A helical minibinder for a Gallibacterium exonuclease domain-containing protein

The starting design is a three-helix minibinder of 78 residues: MSEEVEELIRKILENVKEIKENEPGLTIIGDGWEKYKRVAKKHIDNINEIKELHEKLSPEDKKEVLRRMEEIEDRFNQ

Its target is an exonuclease domain-containing protein from Gallibacterium, possibly a single domain of it: MIWHFWADPLSKLEAQRLKSLHSDIIPKQALPLFQHPLPHKKSRITDLTFVALDFETSGLNFAEDKILSIGSVEIKQQAVLLSTAQHYYISDNDEIIKPETAIINHIRPEILTLGLSEKNCLQQLIPYLAGKIIISHCATIEKNFLKRALNLSSRQPLPLLFLDTMLLTKSMSEYWGKRETFCDLQLTEIRKQKGLPAYLAHNAVADAIATAELFLVLISDIFLDKTVTLEQLLKQQEIFY

This is the structural model for those sequences.
Amino acid sequence: MIWHFWADPLSKLEAQRLKSLHSDIIPKQALPLFQHPLPHKKSRITDLTFVALDFETSGLNFAEDKILSIGSVEIKQQAVLLSTAQHYYISDNDEIIKPETAIINHIRPEILTLGLSEKNCLQQLIPYLAGKIIISHCATIEKNFLKRALNLSSRQPLPLLFLDTMLLTKSMSEYWGKRETFCDLQLTEIRKQKGLPAYLAHNAVADAIATAELFLVLISDIFLDKTVTLEQLLKQQEIFY
Amino acid sequence: MSEEVEELIRKILENVKEIKENEPGLTIIGDGWEKYKRVAKKHIDNINEIKELHEKLSPEDKKEVLRRMEEIEDRFNQ
Repeated sequence: MIWHFWADPLSKLEAQRLKSLHSDIIPKQALPLFQHPLPHKKSRITDLTFVALDFETSGLNFAEDKILSIGSVEIKQQAVLLSTAQHYYISDNDEIIKPETAIINHIRPEILTLGLSEKNCLQQLIPYLAGKIIISHCATIEKNFLKRALNLSSRQPLPLLFLDTMLLTKSMSEYWGKRETFCDLQLTEIRKQKGLPAYLAHNAVADAIATAELFLVLISDIFLDKTVTLEQLLKQQEIFY
Repeated sequence: MSEEVEELIRKILENVKEIKENEPGLTIIGDGWEKYKRVAKKHIDNINEIKELHEKLSPEDKKEVLRRMEEIEDRFNQ
């Protein structure tokens, strides 16, 4: 039994975070993630803050391709908080926009991030993500691009806890036998099967909102009316891996 | 002052107002679903329109939008 020889994934990540914080040189931009404890596994999901996160990229080569835009939206108390939606457009041109002013005000969600370099967008995004739980569709994409962009070595952890709507979908019996090697379940197709509205998704924040909506439907479909802990969510996405 | 800059700023402020009028957040589960669908669709449509308007701006007009939004933000924070 894995429990006797191996800590659960959350406890393992927390131990790796602490070890790296005390033993490694951590890039300045990544430091807020290492300084913030991960959420407790017995927490009820109704007491946690989730951030749906989506990247638009130039391709899937994590070493060579770029993040083109970033979208995020919060979920608290089983509600998508549309007022928290943020959209970052990333440019090769690092002209002029001070990072600390771009996030201070809720008035400029889209325009505040226009023309920022990847480095400057992350300078704002990373402290915002610290201590929250990330929801992504095919989280491998977001994880790998973040590790590259933060200059974390292959041996250093990314101390962010991810829930993956692709994995949660695959954990349901009607998707048994539909295995592909990489990111094979399309967000729009799953949403259609769940009766969710179609968006004209040409931007990352629309996809982040779409992911947040799917997450809530998946939780309801999997757990029905039961109280759900973070530990139960994490075990659910690992059922078929 | 470019007419395109004024149009974009107006759209941004309208979108912010619409979202703030519907706070706190809307649930997808339960009684709020129909209202949530309308607000979310409108918000997504507004974001798409804002993106399209911004992409058509000259680099100079893009900088002017940022300057104008910073001024508006300063007034809200006073």

All structures here come from a model, and all effects on binding are calculated from them, not measured.

The binder's second helix supplies much of the interface. Its Trp33 lies against target Leu196 and Pro197, while its Tyr36 rests on target Val80 and Leu82 and hydrogen-bonds to Glu213. Further along, Ile44 meets target Tyr199, Ala206 and Ile209, Asn48 hydrogen-bonds to target Asn203, and Lys51 leans on target Tyr89. The preceding loop bonds to the target backbone at Gln78 and Val80, and the first and third helices cover target Ile107, Arg108 and Ile111. Each design below is made from, and compared with, the best so far, called the reference.

1. Mutating binder tyrosine 36 to arginine is predicted to weaken binding. The tyrosine offers a ring to target Val80 and Leu82 and a hydrogen bond to Glu213. Arginine could in principle pair with that glutamate, but the model cannot place this design reliably, so the cause is uncertain. The starting design remains the reference.

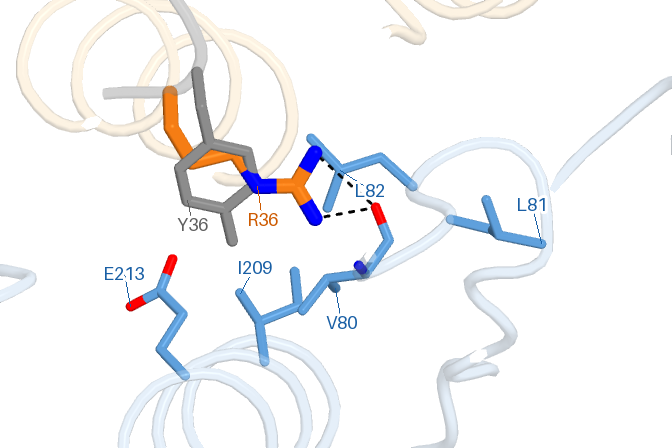
Tyrosine 36 to arginine, with the old side chain gray, the new one orange, and target residues including Val80, Leu82 and Glu213 blue. These views use one predicted model apiece and draw its polar contacts as dashes; the text follows the consensus of the predictions, so the two can differ.

2. Threonine 27 to isoleucine, leucine 66 to aspartate and glutamate 70 to aspartate are together disfavored by the calculation. The binder shifts, and its residue 27 loses the hydrogen bond to target Gln78. Asp66 gives up leucine's packing against target Ile97 and Ile111, although Asp70 gains a salt bridge to target Arg108. Lost nonpolar contact may outweigh the new ion pair, but no single mutation can be blamed. None is kept.

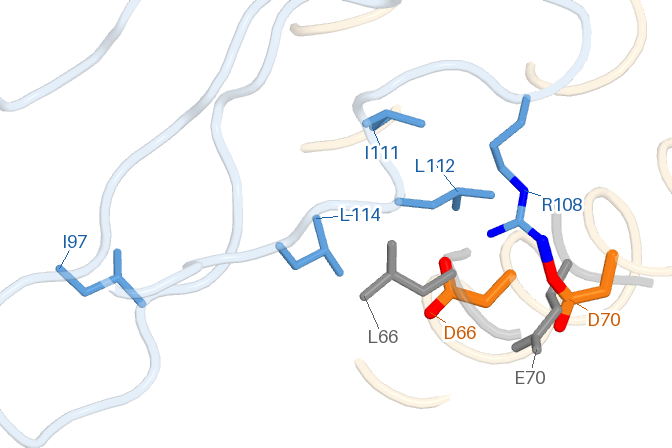
Leucine 66 to aspartate and glutamate 70 to aspartate, with target Ile97, Arg108 and Ile111.

3. With threonine 27 to alanine, isoleucine 44 to methionine and isoleucine 50 to leucine, the design is far less likely to bind, by the model. In the reference, these positions engage target Gln78, the nonpolar patch around Ile209, and Glu110, respectively. No dependable arrangement emerges for the mutant, so its contacts cannot explain the loss, and it is set aside.

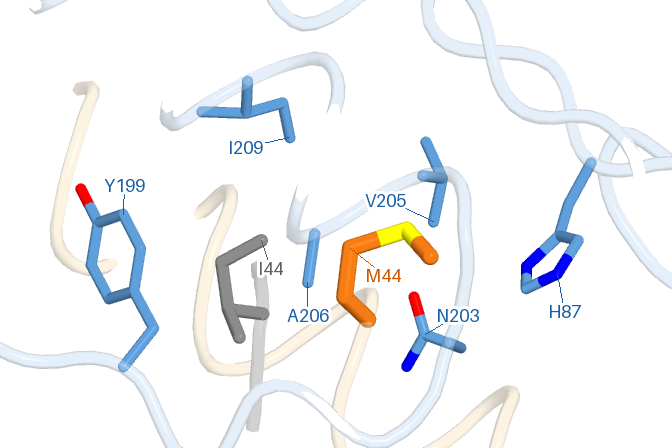
Isoleucine 44 to methionine, with the variant laid onto the earlier design's pose beside target Tyr199, Ala206 and Ile209.

4. Changing methionine 69 to tyrosine is predicted to strengthen binding. The contacts give no clear reason: methionine lies against target Arg108 and Ile111, whereas tyrosine only grazes Leu114. Elsewhere, binder Lys37 gains contact with target Pro197, while binder Val39 and Phe76 leave target Leu82 and Ile107, respectively. This design becomes the reference.

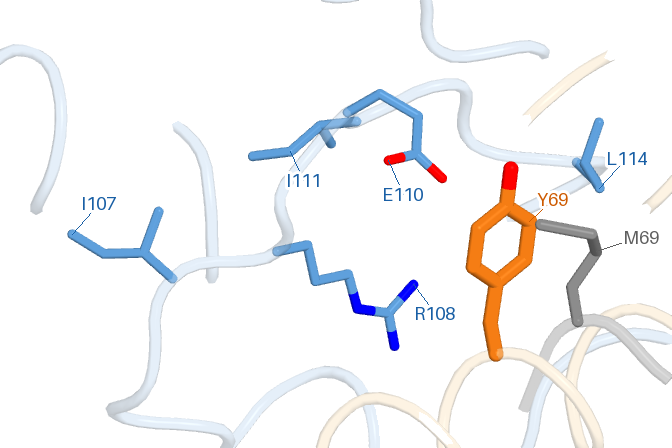
Methionine 69 to tyrosine, with target Arg108, Ile111 and Leu114.

5. The combination of tyrosine 36 to phenylalanine, lysine 51 to glutamate and leucine 66 to aspartate is disfavored by the calculation and is not retained. Phe36 lacks the hydroxyl for bonding to target Glu213 and, as the binder moves, exchanges target Val80 and Leu82 for Leu196 and Leu216. Glu51 hydrogen-bonds to target Tyr89 and Asn203, and binder residue 66 stays peripheral. The missing hydroxyl is a plausible cost, though it is not tested alone.

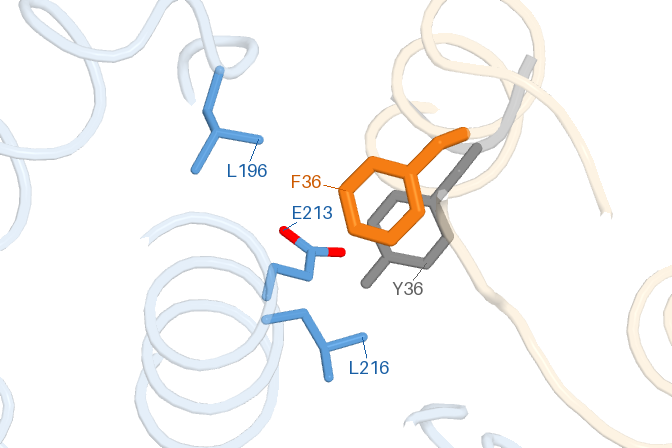
Tyrosine 36 to phenylalanine, with the old binder laid onto the new pose beside target Leu196, Glu213 and Leu216.

6. Asparagine 48 to aspartate leaves predicted binding about the same. Both side chains hydrogen-bond to target Asn203, suggesting that either an amide or a carboxylate can serve. Packing against target Ala201 is lost, while the repositioned second helix picks up contacts with target Leu82, Ala85 and His87. The reference keeps asparagine.

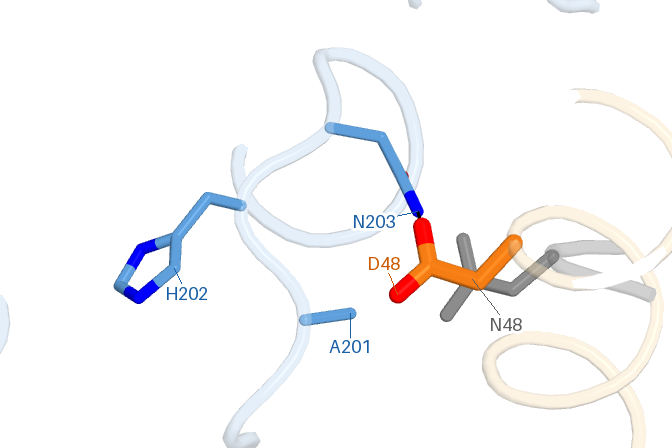
Asparagine 48 to aspartate, with target Ala201, His202 and Asn203.

7. Mutating lysine 51 to leucine is predicted to strengthen binding greatly. Lysine rests on target Tyr89 and hydrogen-bonds to it; leucine forgoes that bond but fits against His87, Tyr89 and Asn203 together. Even polar residues offer flat ring and amide faces, and a nonpolar side chain of leucine's shape appears to suit them. The gain comes despite binder Ile44 parting from target Ala206. The new reference carries Leu51 and Tyr69.

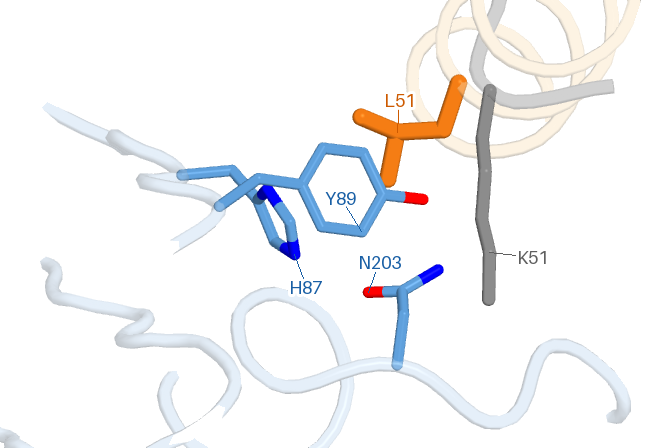
Lysine 51 to leucine, with target His87, Tyr89 and Asn203.

8. Leucine 51 to valine makes the design much less likely to bind, by the model. The binder shifts, and valine holds on to target His87 but loses Tyr89 and Asn203. Valine is shorter and branches nearer the backbone, so hydrophobicity without sufficient reach seems inadequate here. Leucine stays.

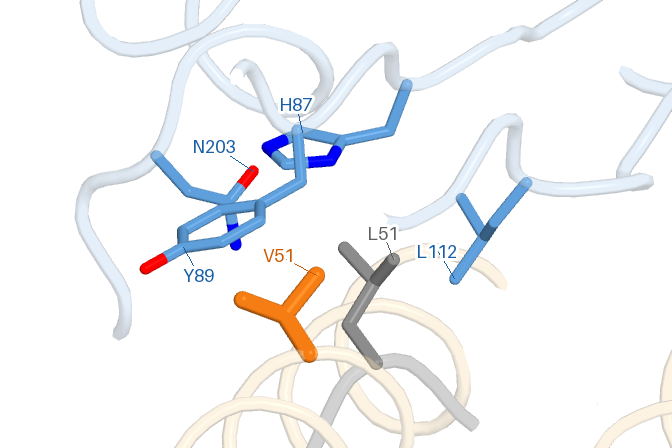
Leucine 51 to valine, with target His87, Tyr89 and Asn203.

9. A design combining isoleucine 28 to proline, leucine 51 to tyrosine and proline 59 to glutamate is strongly disfavored by the calculation. Pro28 keeps isoleucine's contact with target Leu216 and adds Val80 and Glu213, while binder residue 59 has no lasting partner in either form. Tyr51, like valine, retains only target His87. Its large ring may fit poorly, although proline could also constrain the binder's loop unfavorably. The reference stands.

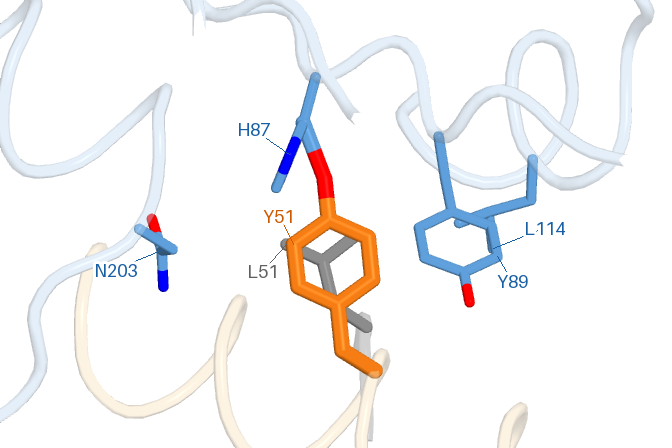
Leucine 51 to tyrosine, with target His87, Tyr89 and Asn203.

10. Histidine 54 to lysine makes little difference to predicted binding. Histidine only brushes target Tyr89, whereas the long, flexible lysine lies along Tyr89, Thr113 and Leu114. The binder moves, however, and its Leu51 separates from target Tyr89, so contact seems mainly to be redistributed. Histidine is retained.

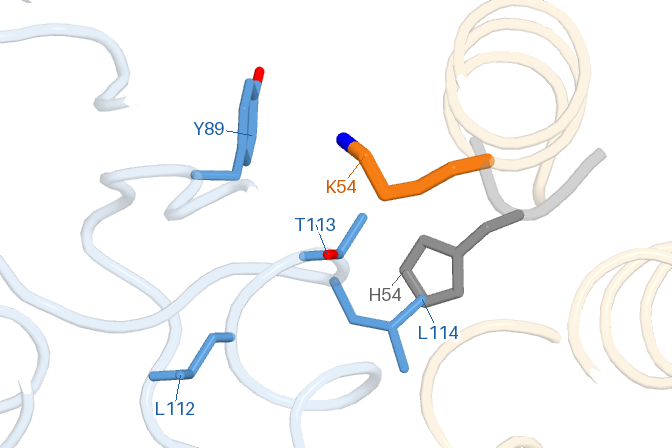
Histidine 54 to lysine, with target Tyr89, Thr113 and Leu114.

11. Glutamate 73 to threonine is neither favored nor disfavored by the calculation. The glutamate pairs with target Arg108 in the starting design but has no consistent partner in the reference. Threonine settles against that arginine, and binder Ile50 reaches target Leu112. These additions apparently count for little, and the mutation is not carried forward.

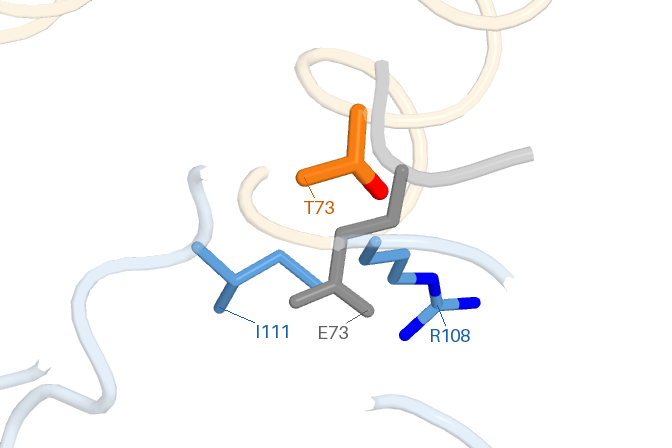
Glutamate 73 to threonine, with target Arg108 and Ile111.

12. With glutamate 70 changed to tyrosine, the design is about as likely to bind as the reference, by the model. Neither side chain engages the target persistently, which probably explains the tolerance. Binder Leu51 loses contact with target Tyr89 at no evident cost. The reference is unchanged.

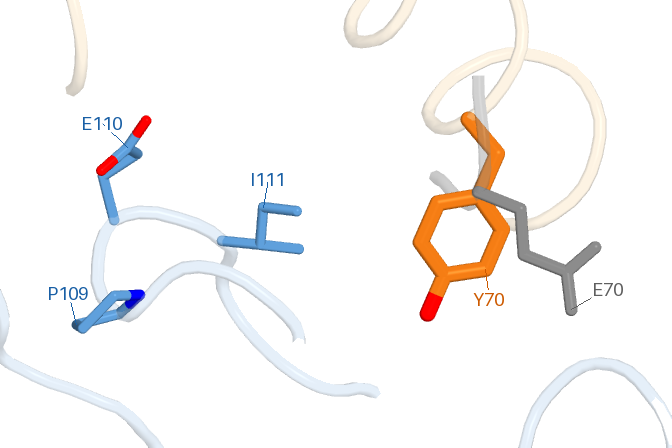
Glutamate 70 to tyrosine, with target Pro109, Glu110 and Ile111.

13. Glutamate 70 to tryptophan has no appreciable predicted effect and is not adopted. The larger ring also finds no stable partner, and binder Leu51 again leaves target Tyr89. Aromatic surface seems to add nothing at a position that does not rest on the target.

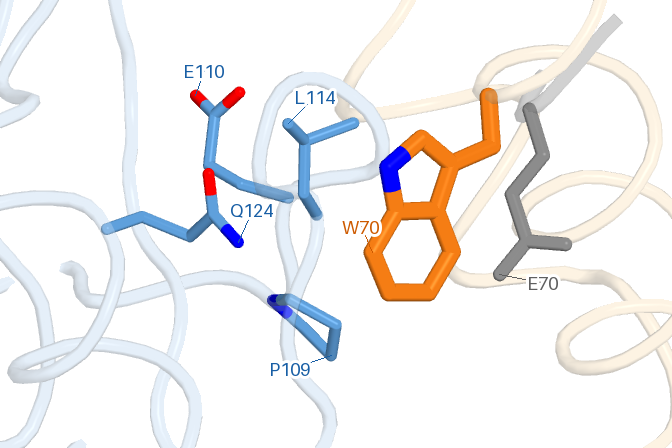
Glutamate 70 to tryptophan, with target Pro109, Glu110, Leu114 and Gln124.

14. Together, tryptophan 33 to methionine, tyrosine 69 to methionine and glutamate 73 to glutamine are predicted to strengthen binding. Met33 only skims target Leu196, where tryptophan covers both Leu196 and Pro197. Binder residue 69 trades target Leu112 for Ile107, and the previously unengaged residue 73 makes glancing contact with target Ile104, Ile107 and Pro109. A better fit of the third helix against this loop may be responsible, but the contributions cannot be separated. Since tyrosine is favored at 69 in design 4, the preference there may depend on context. All three mutations enter the reference.

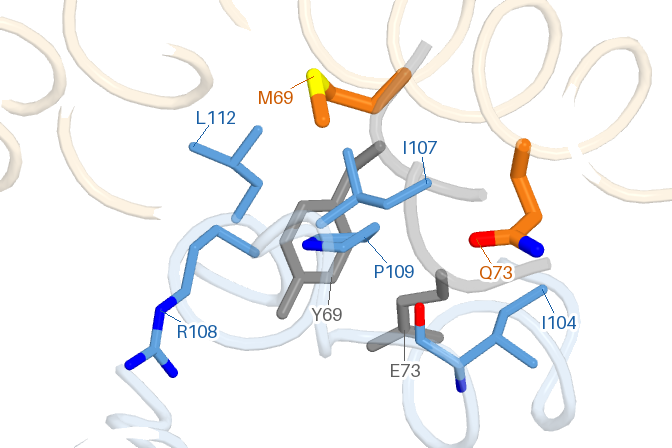
Tyrosine 69 to methionine and glutamate 73 to glutamine, with target Ile104, Ile107, Pro109 and Leu112.

15. Phenylalanine 76 to methionine leaves predicted binding essentially level. Both side chains lie against target Ile107, which suggests that this nonpolar contact does not require a ring. The reference keeps phenylalanine.

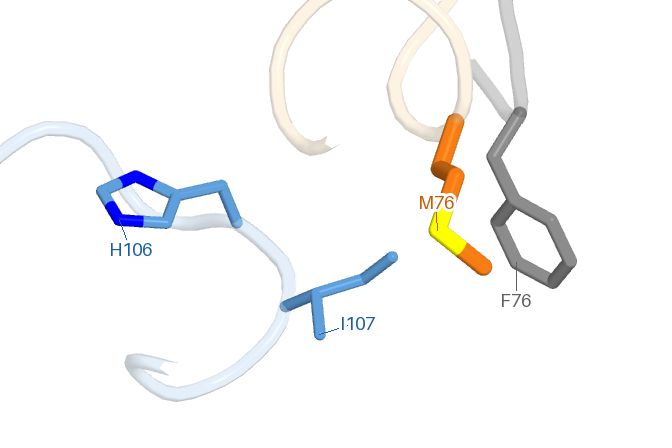
Phenylalanine 76 to methionine, with target His106 and Ile107.

16. Isoleucine 72 to alanine is roughly neutral in the calculation. Isoleucine scarcely reaches target Ile107, so little is presumably sacrificed when alanine falls short of it. Binder His54 meanwhile gains contact with target Leu112. The mutation is not kept.

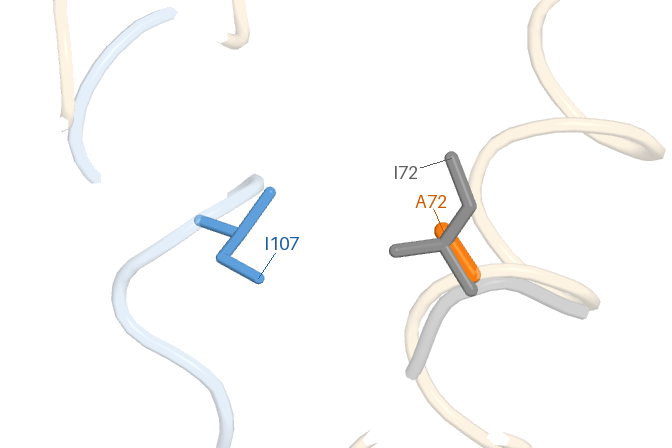
Isoleucine 72 to alanine, with target Ile107.

The best of the series is design 14, which has a confidently modelled interface and is far more likely to bind than the starting design, by the model. It differs from the start by tryptophan 33 to methionine, lysine 51 to leucine and glutamate 73 to glutamine, with position 69 back at methionine.

Its sequence is: MSEEVEELIRKILENVKEIKENEPGLTIIGDGMEKYKRVAKKHIDNINEILELHEKLSPEDKKEVLRRMEEIQDRFNQ

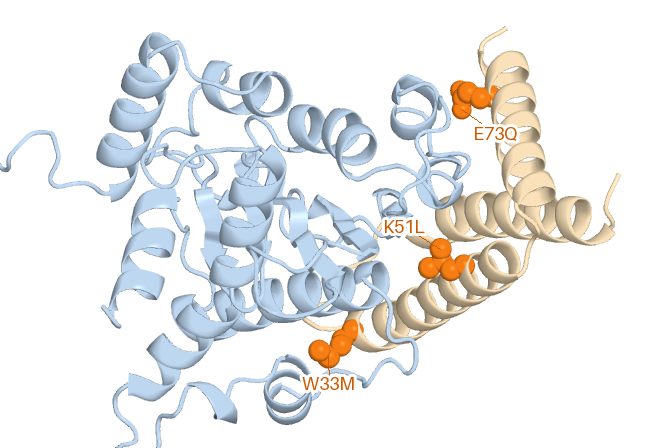
The whole final complex, with the target pale blue, the binder pale orange and the side chains that differ from the start as orange spheres.

Against this target, the predictions favor a largely nonpolar helical face with a few well-placed hydrogen bonds. The clearest preference is for leucine at binder position 51, against target His87 and Asn203; its contact with Tyr89 appears dispensable. Tyrosine is favored at 36, where it covers target Val80 and Leu82 and bonds to Glu213, while either asparagine or aspartate at 48 can bond to target Asn203. In the best design, binder Ile44 also rests on target Tyr199 and Ile209, and binder Glu23 bonds to target Ser83, though neither is tested alone. Binder Val16, Met69 and Phe76 gather around target Ile107, with methionine serving equally at 76.

The calculations argue against valine or lysine at binder position 51 and arginine at 36. Tyrosine at 51, phenylalanine at 36, methionine at 44, aspartate at 66 and replacement of Thr27 are suspect only as members of disfavored combinations. The single mutations tried at 54, 70, 72 and 73 change little, so extra bulk or contact at these margins is not in itself expected to strengthen binding.